# Reshaping a Nanobody Against the N-Terminal SAM-like Domain of a Phage Integrase

The target is the N-terminal SAM-like domain of a phage integrase from Bacillota.

Target sequence: MAIEILKDFEEYLIKEGKMQKTIISYTGDVKMFLDYLKDKGIAFNGNLNRFYITSYKDHLLKENYTISTINKKINSLNAFNQFLILNGLCHERVLAPNKDKIKIAK

Starting nanobody, numbered sequentially along the chain: EVQLVESGGGLVQAGGSLRLSCAASGSTSGIRDTGWYRQAPGKQRVVVASIRGYGSTEYSNSVKGRFTISRDNAKNTVYLQMNSLKPEDTAVYYCWLRRYSGPDYWGQGTQVTVSS

The predicted pose of the binder on its target:
């Protein structure tokens, strides 16, 4: 399931007219996120949840990714969330880039 | 579970137009592909047109430029606009739906008859 969803996300980005470098970047970021969920024992079915996002951000911080890199991955996940909504796999906007990007101490 | 209800078939003269509709109800999350097949008398069921959840469309060569598939996500409905109809388009038209998980679904079919 996750592999087929990721392939369809790539095709969606192509149809949206994204540049090849952007497509590679977005699909790579989403693949890393899906691999993270798989390693946590989560069978991804197309639905997103806030806990997945917050857990993944904490994981990236522990892996010493820069804030800039983490925020870029948040943009990729936001595009993925929109795709999932368009395909009816997810009914809610789970990511809010203005809230989810790391730029202020909380 | 998904239920598909087709409508819009009928008898039309060559050169005429028909618009088929397929309303999906039930558990309609996770639609990957939806579209139309047709089966002429004594022939195998063949693809006519398909549309992905994000709107990408594909057509068989025999209908390109004459048929247009579209969908209304709010109504869970897919449409087939059939223009410049030919007697060769006479068939039972089946709506179908594929999800990322679970079985494929088929409508009961609607007859389209194009007289010369």
């Amino acid at each position: 399931m996750a592999i087929e969803i990721l392939k369809d996300f790539e095709e969606y980005l192509i149809k949206e007219g994204k540049m090849q470098k952007t497509i590679i970047s977005y699909t790579g970021d989403v693949k890393m996120f899906l691999d993270y969920l798989k390693d946590k024992g989560i069978a991804f079915n197309g639905n997103l949840n806030r806990f997945y996002i917050t857990s993944y951000k904490d994981h990236l911080l522990k892996e010493n990714y820069t804030i800039s890199t983490i925020n870029k991955k948040i943009n990729s996940l936001n595009a993925f969330n929109q795709f999932l909504i368009l395909n009816g796999l997810c009914h809610e906007r789970v990511l809010a880039p203005n809230k989810d990007k790391i730029k202020i101490a909380k | 579970e998904v239920q598909l209800v087709e409508s819009g078939g009928g008898l039309v003269q060559a050169g005429g137009s028909l618009r088929l509709s397929c309303a999906a109800s039930g558990s309609t999350s996770g639609i990957r592909d939806t579209g139309w097949y047709r089966q002429a008398p004594g022939k195998q069921r063949v693809v006519v047109a398909s549309i992905r959840g994000y709107g990408s469309t594909e057509y068989s060569n025999s209908v390109k430029g004459r048929f247009t598939i579209s969908r209304d996500n709010a109504k869970n409905t897919v449409y087939l606009q059939m223009n410049s109809l030919k007697p060769e388009d006479t068939a039972v038209y089946y709506c179908w739906l594929r999800r990322y998980s679970g079985p494929d679904y088929w409508g009961q079919g609607t007859q389209v008859t194009v007289s010369s």

Every structure and every effect described here is computed, drawn from a structure prediction model and its view of the interface, and no experiment has confirmed any of them.

## Trial 1: Tyr100 to Phe

Carrying Tyr100 to Phe, the binder is predicted to bind worse than the parent sequence, which here is the starting nanobody. Residue 100 sits in CDR3. The mutation keeps the aromatic ring and removes only the hydroxyl group, so the loss of that polar group is the natural suspect. The contacts cannot confirm this, because the model does not settle on a trustworthy placement for either version. The parent sequence keeps Tyr100.

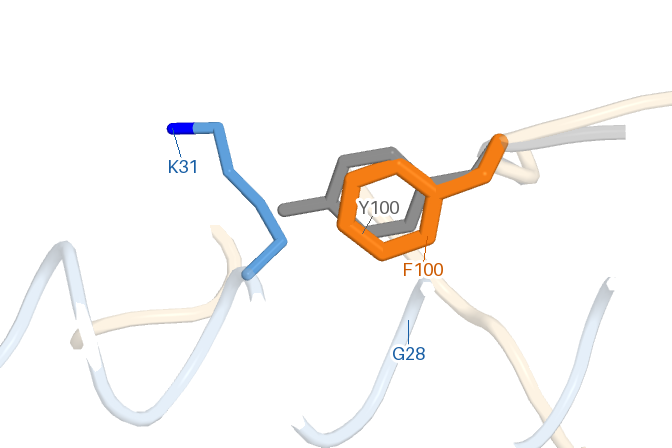
Close-up of Tyr100 to Phe near target residues Gly28 and Lys31, with the old side chain in gray, the new one in orange, the target's residues in blue, and the old binder laid onto the new pose. Each close-up shows one of several predicted models, with close polar atoms joined by dashes; the discussion ignores those that don't recur across predictions.

## Trial 2: Tyr54 to Leu, Ser56 to Lys and Tyr100 to His

Due to Tyr54 to Leu, Ser56 to Lys and Tyr100 to His, made together, the interaction is predicted to be undermined. Residues 54 and 56 belong to CDR2, and residue 100 to CDR3. The trio removes two tyrosines and adds a positively charged lysine. With no reliable pose before or after, the contacts do not explain the result, and the trial cannot say which of the three mutations is responsible. None is carried forward.

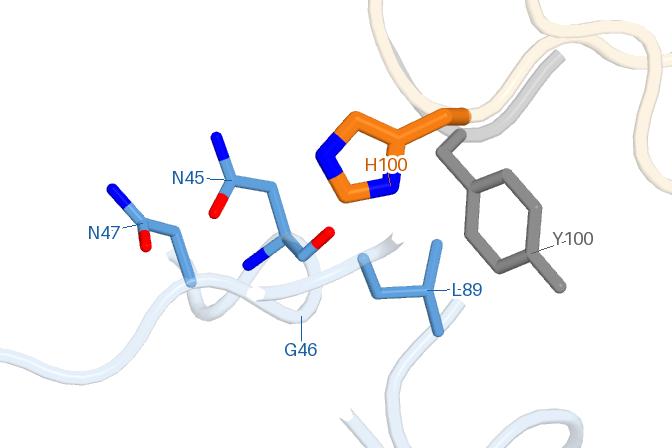
Close-up of Tyr100 to His near target residues Asn45, Gly46, Asn47 and Leu89, with the old binder laid onto the new pose.

## Trial 3: Tyr54 to Leu

Per the model, binding after Tyr54 to Leu moves downward relative to the parent sequence. This is one of the previous trial's mutations, now tested alone in CDR2. Leucine is hydrophobic, but it has neither the aromatic ring nor the hydroxyl of tyrosine, and losing one or both may be what costs the binder. That remains an inference from chemistry alone, since the model still gives no dependable contacts at this position. Tyr54 stays.

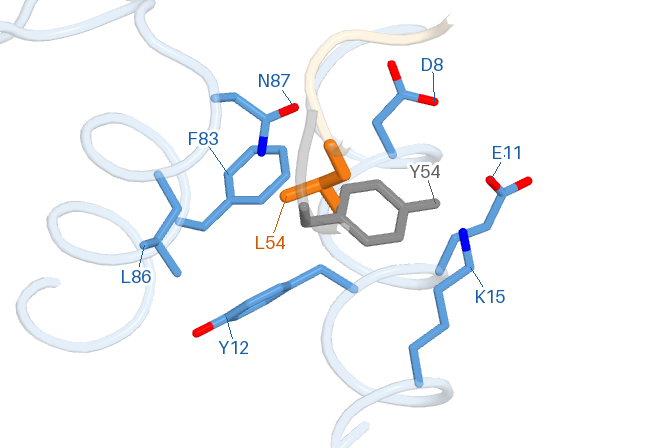
Close-up of Tyr54 to Leu near target residues Asp8, Glu11, Tyr12, Lys15, Phe83, Leu86 and Asn87.

## Trial 4: Tyr100 to Lys

The complex formed by the target and the binder bearing Tyr100 to Lys is likely looser than with the parent sequence. In CDR3, a flat aromatic residue gives way to a flexible, positively charged one. Lysine lacks both the ring and the hydroxyl of tyrosine, which may account for the decline. Here too, neither version is placed firmly enough for its contacts to be read, so the structural cause stays open. The parent sequence is unchanged.

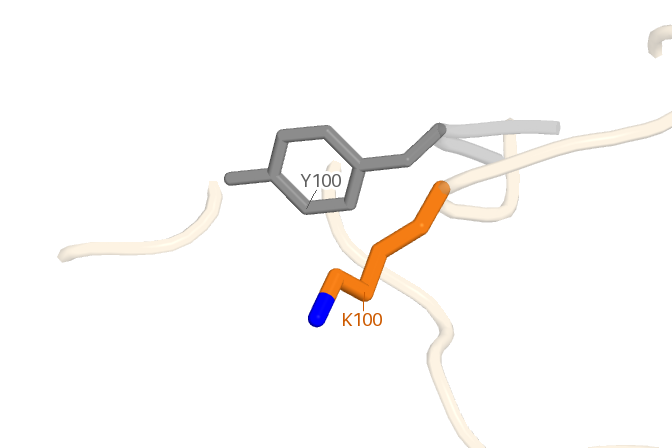
Close-up of Tyr100 to Lys, with the old binder laid onto the new pose and no target residue close enough to be drawn.

## Trial 5: Ser29 to Tyr

As far as binding the target goes, Ser29 to Tyr is predicted to be beneficial. Residue 29 lies in CDR1. As serine it has no contact that can be read with confidence; as tyrosine it rests against the target's His91. A large aromatic side chain offers much more surface than a small serine, which plausibly helps the loop find a hold. The mutation is carried forward, and the parent sequence now has Tyr29.

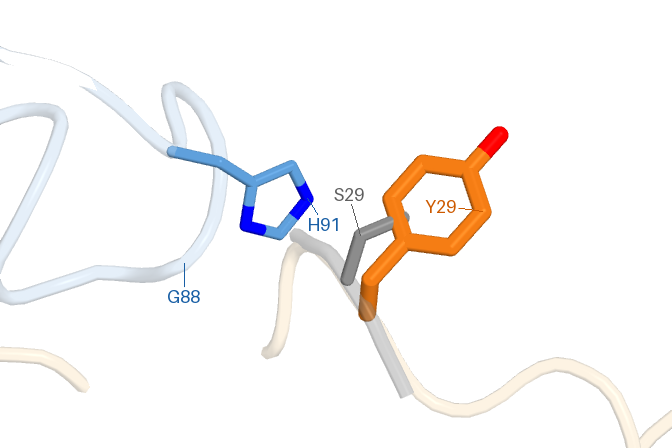
Close-up of Ser29 to Tyr near target residues Gly88 and His91.

## Trial 6: Ile31 to Gly

For Ile31 to Gly, the predicted effect is strongly unfavorable for binding. In the parent sequence, Ile31 in CDR1 does no more than graze the target's Asn87. With glycine in its place, the model loses its trusted pose altogether. So slight a contact does not explain so large a drop. Glycine removes the whole hydrophobic side chain, and Ile31 may matter in some way that its direct contacts do not show. The parent sequence keeps Ile31.

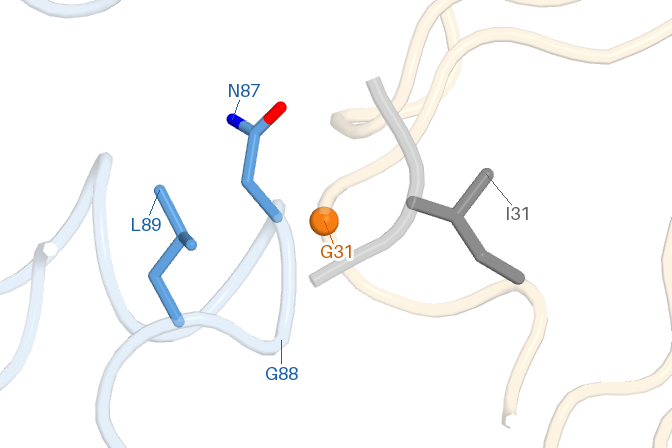
Close-up of Ile31 to Gly near target residues Asn87, Gly88 and Leu89, with the variant laid onto the earlier design's pose.

## Trial 7: Gly30 to Lys, Tyr54 to Glu and Tyr100 to Asn

Carrying Gly30 to Lys, Tyr54 to Glu and Tyr100 to Asn, the binder is predicted to bind far worse than the parent sequence. All three positions have work to do beforehand. Gly30 in CDR1 forms a hydrogen bond, backbone to backbone, with the target's Gly88. Tyr54 in CDR2 hydrogen-bonds Glu11 and lies against Tyr12 and Phe83. Tyr100 in CDR3 covers Met1, Glu4, Ile5, Asp8 and Leu89, and hydrogen-bonds Asp8 and Asn87.

Afterward, no reliable pose remains. Placing a negatively charged glutamate where tyrosine met Glu11 probably invites repulsion, but the three mutations came together and their shares cannot be separated. None is kept.

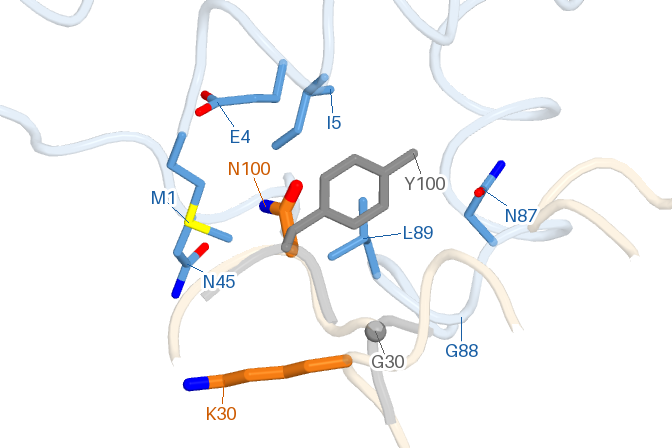
Close-up of Tyr100 to Asn and Gly30 to Lys near target residues Met1, Glu4, Ile5, Asn45, Asn87, Gly88 and Leu89, with the variant laid onto the earlier design's pose.

## Trial 8: Tyr29 to Phe

Due to Tyr29 to Phe, the interaction is predicted to be severely undermined. Tyr29, in CDR1, sits against the target's His91 in the parent sequence, while the phenylalanine version has no pose the model trusts. Since the ring survives and only the hydroxyl goes, that polar group seems to matter. The contact with His91 does not show how, because it is described as packing and not as a hydrogen bond. Tyr29 remains.

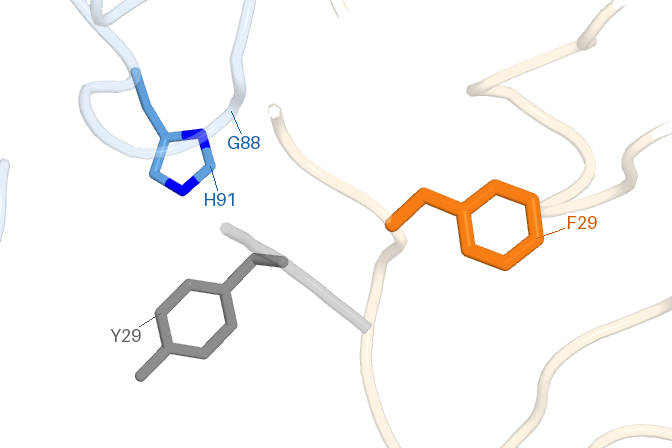
Close-up of Tyr29 to Phe near target residues Gly88 and His91, with the variant laid onto the earlier design's pose.

## Trial 9: Arg52 to Lys, Tyr54 to Phe and Ser56 to Leu

Per the model, binding after Arg52 to Lys, Tyr54 to Phe and Ser56 to Leu moves upward relative to the parent sequence. All three lie in CDR2. Arg52 forms salt bridges with the target's Asp8 and Glu11; Lys52 keeps only the one with Asp8. Tyr54 gives up its hydrogen bond to Glu11, but Phe54 lies against Asp8, Glu11, Tyr12, Lys15 and Phe83, and its backbone hydrogen-bonds Asn87. Ser56 only skims Lys15, whereas Leu56 nestles against it.

In CDR1, the side chain of Tyr29 now hydrogen-bonds the backbone of Asn45 and also meets Leu89. The added hydrophobic contact in CDR2 may outweigh the polar contacts lost, though no single mutation can claim the gain. All three enter the parent sequence.

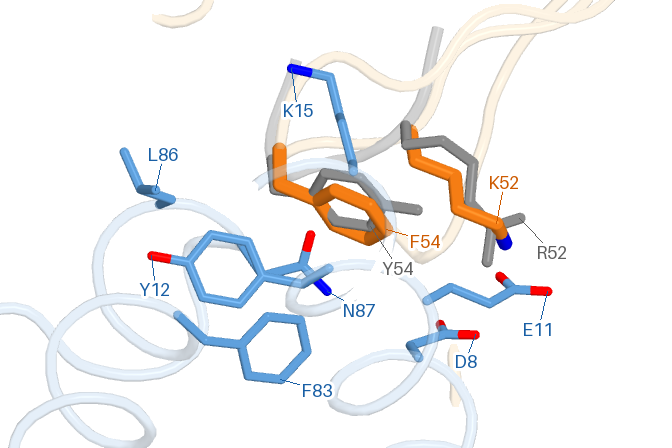
Close-up of Tyr54 to Phe and Arg52 to Lys near target residues Asp8, Glu11, Tyr12, Lys15, Phe83, Leu86 and Asn87.

## Trial 10: Asp33 to Val

The complex formed by the target and the binder bearing Asp33 to Val is likely tighter than with the parent sequence. Residue 33 is in CDR1, yet neither the aspartate nor the valine holds a steady contact with the target, so direct contacts do not explain the improvement. One possible reason is charge: the target's surface here carries Glu4, Asp8 and Glu11, and removing a negative charge from the binder could ease repulsion. Val33 is carried forward.

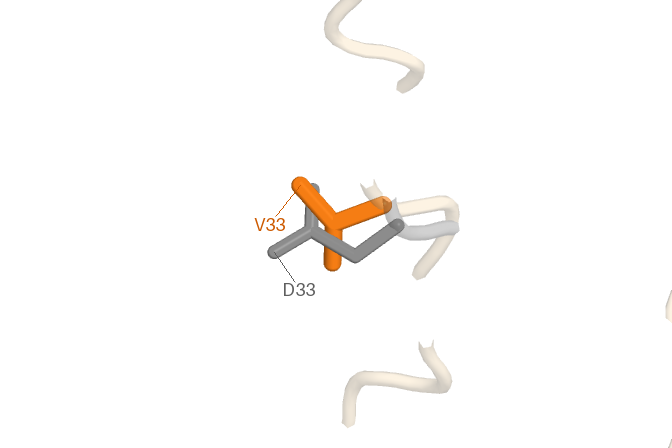
Close-up of Asp33 to Val, with no target residue close enough to be drawn.

## Trial 11: Tyr100 to His

As far as binding the target goes, Tyr100 to His is predicted to be highly detrimental. Tyr100 spans Met1, Glu4, Ile5, Asp8 and Leu89, with hydrogen bonds to Asp8 and Asn87. His100 keeps only the hydrogen bond to Asn87 and the contact with Leu89.

The disturbance spreads. Tyr29 loses its hydrogen bond to the backbone of Asn45 and leans on His91 instead, while the backbones of Gly53 and Phe54 lose their hydrogen bonds to Asn87. Histidine's smaller ring probably cannot cover the same surface. Tyr100 stays.

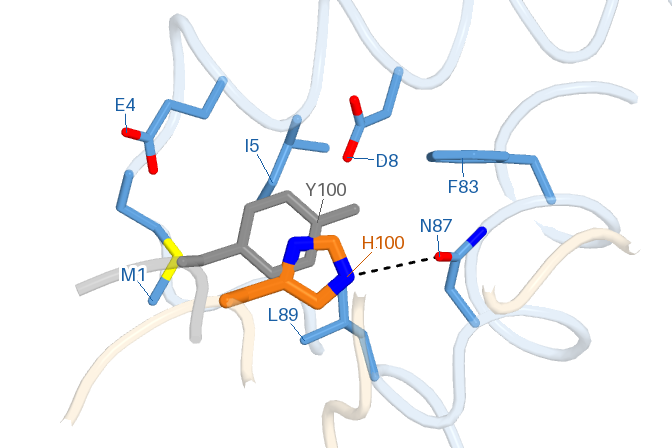
Close-up of Tyr100 to His near target residues Met1, Glu4, Ile5, Asp8, Phe83, Asn87 and Leu89.

## Trial 12: Phe54 to Val and Tyr100 to Asn

For Phe54 to Val with Tyr100 to Asn, the predicted effect is again strongly unfavorable for binding. Phe54 in CDR2 covers the target's Asp8, Glu11, Tyr12, Lys15 and Phe83, and Tyr100 in CDR3 holds the neighboring stretch from Met1 to Asp8, along with Asn87 and Leu89. Once both are replaced, no credible pose is left. Two aromatic side chains give way to smaller ones, so a loss of buried surface is a reasonable explanation, but the pair does not reveal which loss weighs more. Neither mutation is kept.

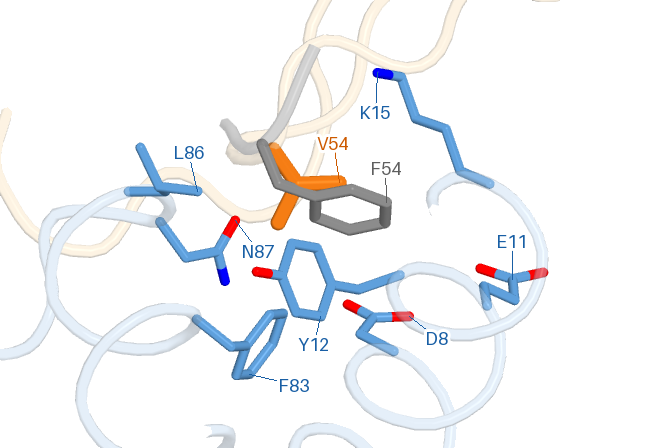
Close-up of Phe54 to Val near target residues Asp8, Glu11, Tyr12, Lys15, Phe83, Leu86 and Asn87, with the variant laid onto the earlier design's pose.

## Trial 13: Gly30 to Asp, Arg32 to Met and Gly53 to Asp

Carrying Gly30 to Asp, Arg32 to Met and Gly53 to Asp, the binder is predicted to bind far worse than the parent sequence. Arg32 in CDR1 rests on the target's Glu4 and Asp8 and forms a salt bridge with Asp8. Gly53 in CDR2 contributes a backbone hydrogen bond to Asn87, while Gly30 has only a glancing contact with Leu89.

The variant has no dependable pose. Together, the mutations remove a positive charge and add two negative ones opposite an acidic surface, which is probably a poor electrical match. The trial does not separate their effects, and the parent sequence is unchanged.

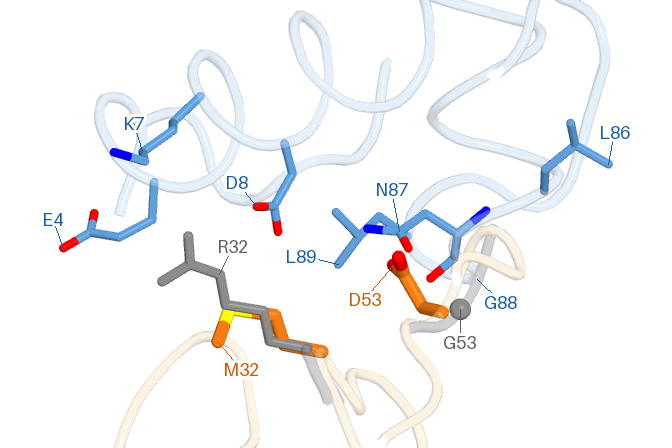
Close-up of Arg32 to Met and Gly53 to Asp near target residues Glu4, Lys7, Asp8, Leu86, Asn87, Gly88 and Leu89, with the variant laid onto the earlier design's pose.

## Trial 14: Thr34 to Met and Ser101 to Thr

Due to Thr34 to Met and Ser101 to Thr, the interaction is predicted to be reinforced. Residue 34, in CDR1, has no steady contact with the target before or after. Residue 101, in CDR3, has none as serine, but as threonine it touches the target's Met1. Elsewhere, the side chain of Asn73, in the framework, gains a hydrogen bond to the backbone of Leu86. Threonine's extra methyl group may help it reach Met1, though the two mutations cannot be credited separately. Both are carried forward.

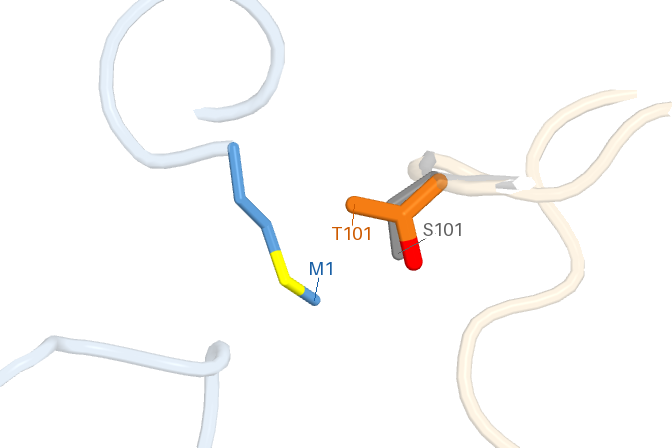
Close-up of Ser101 to Thr near target residue Met1.

## Trial 15: Phe54 to Met

Per the model, binding after Phe54 to Met moves downward relative to the parent sequence. Met54, in CDR2, still lies against the target's Asp8, Tyr12 and Phe83, and its backbone still hydrogen-bonds Asn87. It loses the contact with Glu11, and nearby Leu56 comes away from Lys15. Methionine is hydrophobic but not aromatic, so the missing ring may explain the poorer coverage. Phe54 stays.

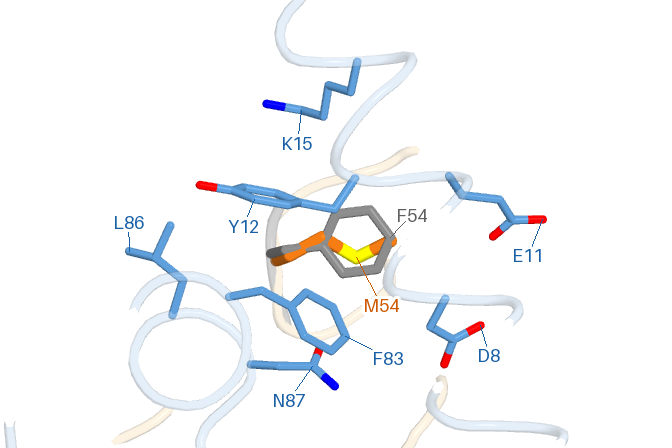
Close-up of Phe54 to Met near target residues Asp8, Glu11, Tyr12, Lys15, Phe83, Leu86 and Asn87.

## Trial 16: Tyr100 to Phe

The complex formed by the target and the binder bearing Tyr100 to Phe is likely looser than with the parent sequence. Phe100 still covers Met1, Glu4, Ile5 and Leu89, and now touches Asn87 as well, but the hydrogen bonds to Asp8 and Asn87 are gone. In CDR2, the backbones of Gly53 and Phe54 also lose their hydrogen bonds to Asn87, and Leu56 leaves Lys15, while Phe54 gains a contact with Leu86. Losing the polar hydroxyl is the likely cause. Tyr100 is retained.

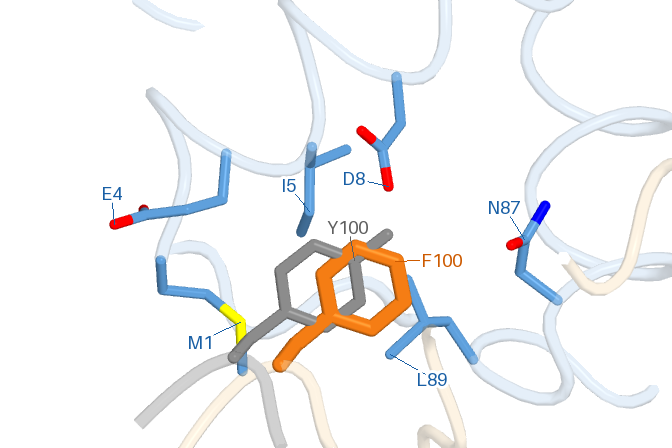
Close-up of Tyr100 to Phe near target residues Met1, Glu4, Ile5, Asp8, Asn87 and Leu89.

## The Final Design

The best design overall is the parent sequence left by Trial 14. It carries Ser29 to Tyr, Arg52 to Lys, Asp33 to Val, Thr34 to Met, Tyr54 to Phe, Ser56 to Leu and Ser101 to Thr. It is predicted to bind far better than the starting nanobody, although the model's confidence in the interface is only moderate.

Final nanobody: EVQLVESGGGLVQAGGSLRLSCAASGSTYGIRVMGWYRQAPGKQRVVVASIKGFGLTEYSNSVKGRFTISRDNAKNTVYLQMNSLKPEDTAVYYCWLRRYTGPDYWGQGTQVTVSS

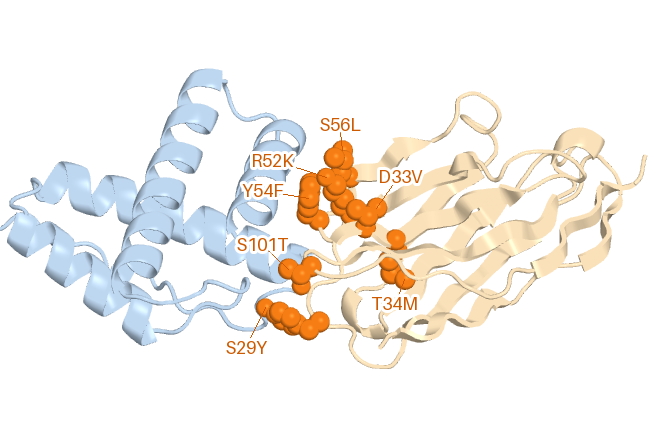
The whole final complex, with the target in pale blue, the binder in pale orange, and the side chains that differ from the start shown as orange spheres.

## What This Target Wants from a Binder

The predictions favor a binder that covers the target's helical surface with aromatic side chains and meets its acidic residues with positive charge.

Position 100 gives the clearest lesson. Tyrosine is favored there because it combines broad contact, from Met1 to Asp8 and on to Leu89, with hydrogen bonds to Asp8 and Asn87. Phenylalanine, histidine and lysine all fare worse when tested alone, so neither a ring nor a polar group seems to suffice by itself. Position 29 also favors tyrosine, over both serine and phenylalanine. In the final model its side chain hydrogen-bonds the backbone of Asn45, Asn47 and Leu89.

Position 54 calls for a large aromatic residue against Tyr12 and Phe83. Leucine is worse than tyrosine there, and methionine worse than phenylalanine. Whether phenylalanine itself beats tyrosine is unsettled, because that change arrived with two others. The same doubt applies to Leu56, which lies along Glu11 and Lys15, and to Lys52, which pairs with Asp8 and Glu11 in the final model.

Arg32, with its salt bridge to Asp8, looks worth keeping, as do the glycines at 30 and 53, but they were replaced only in groups. Ile31 should also stay, even though its contacts do not show why. Val33 is favored over aspartate without touching the target, while the benefits of Met34 and Thr101 cannot be told apart.

What the predictions warn against is trimming the aromatic residues at 29, 54 and 100, and probably also adding negative charge opposite Glu4, Asp8 and Glu11.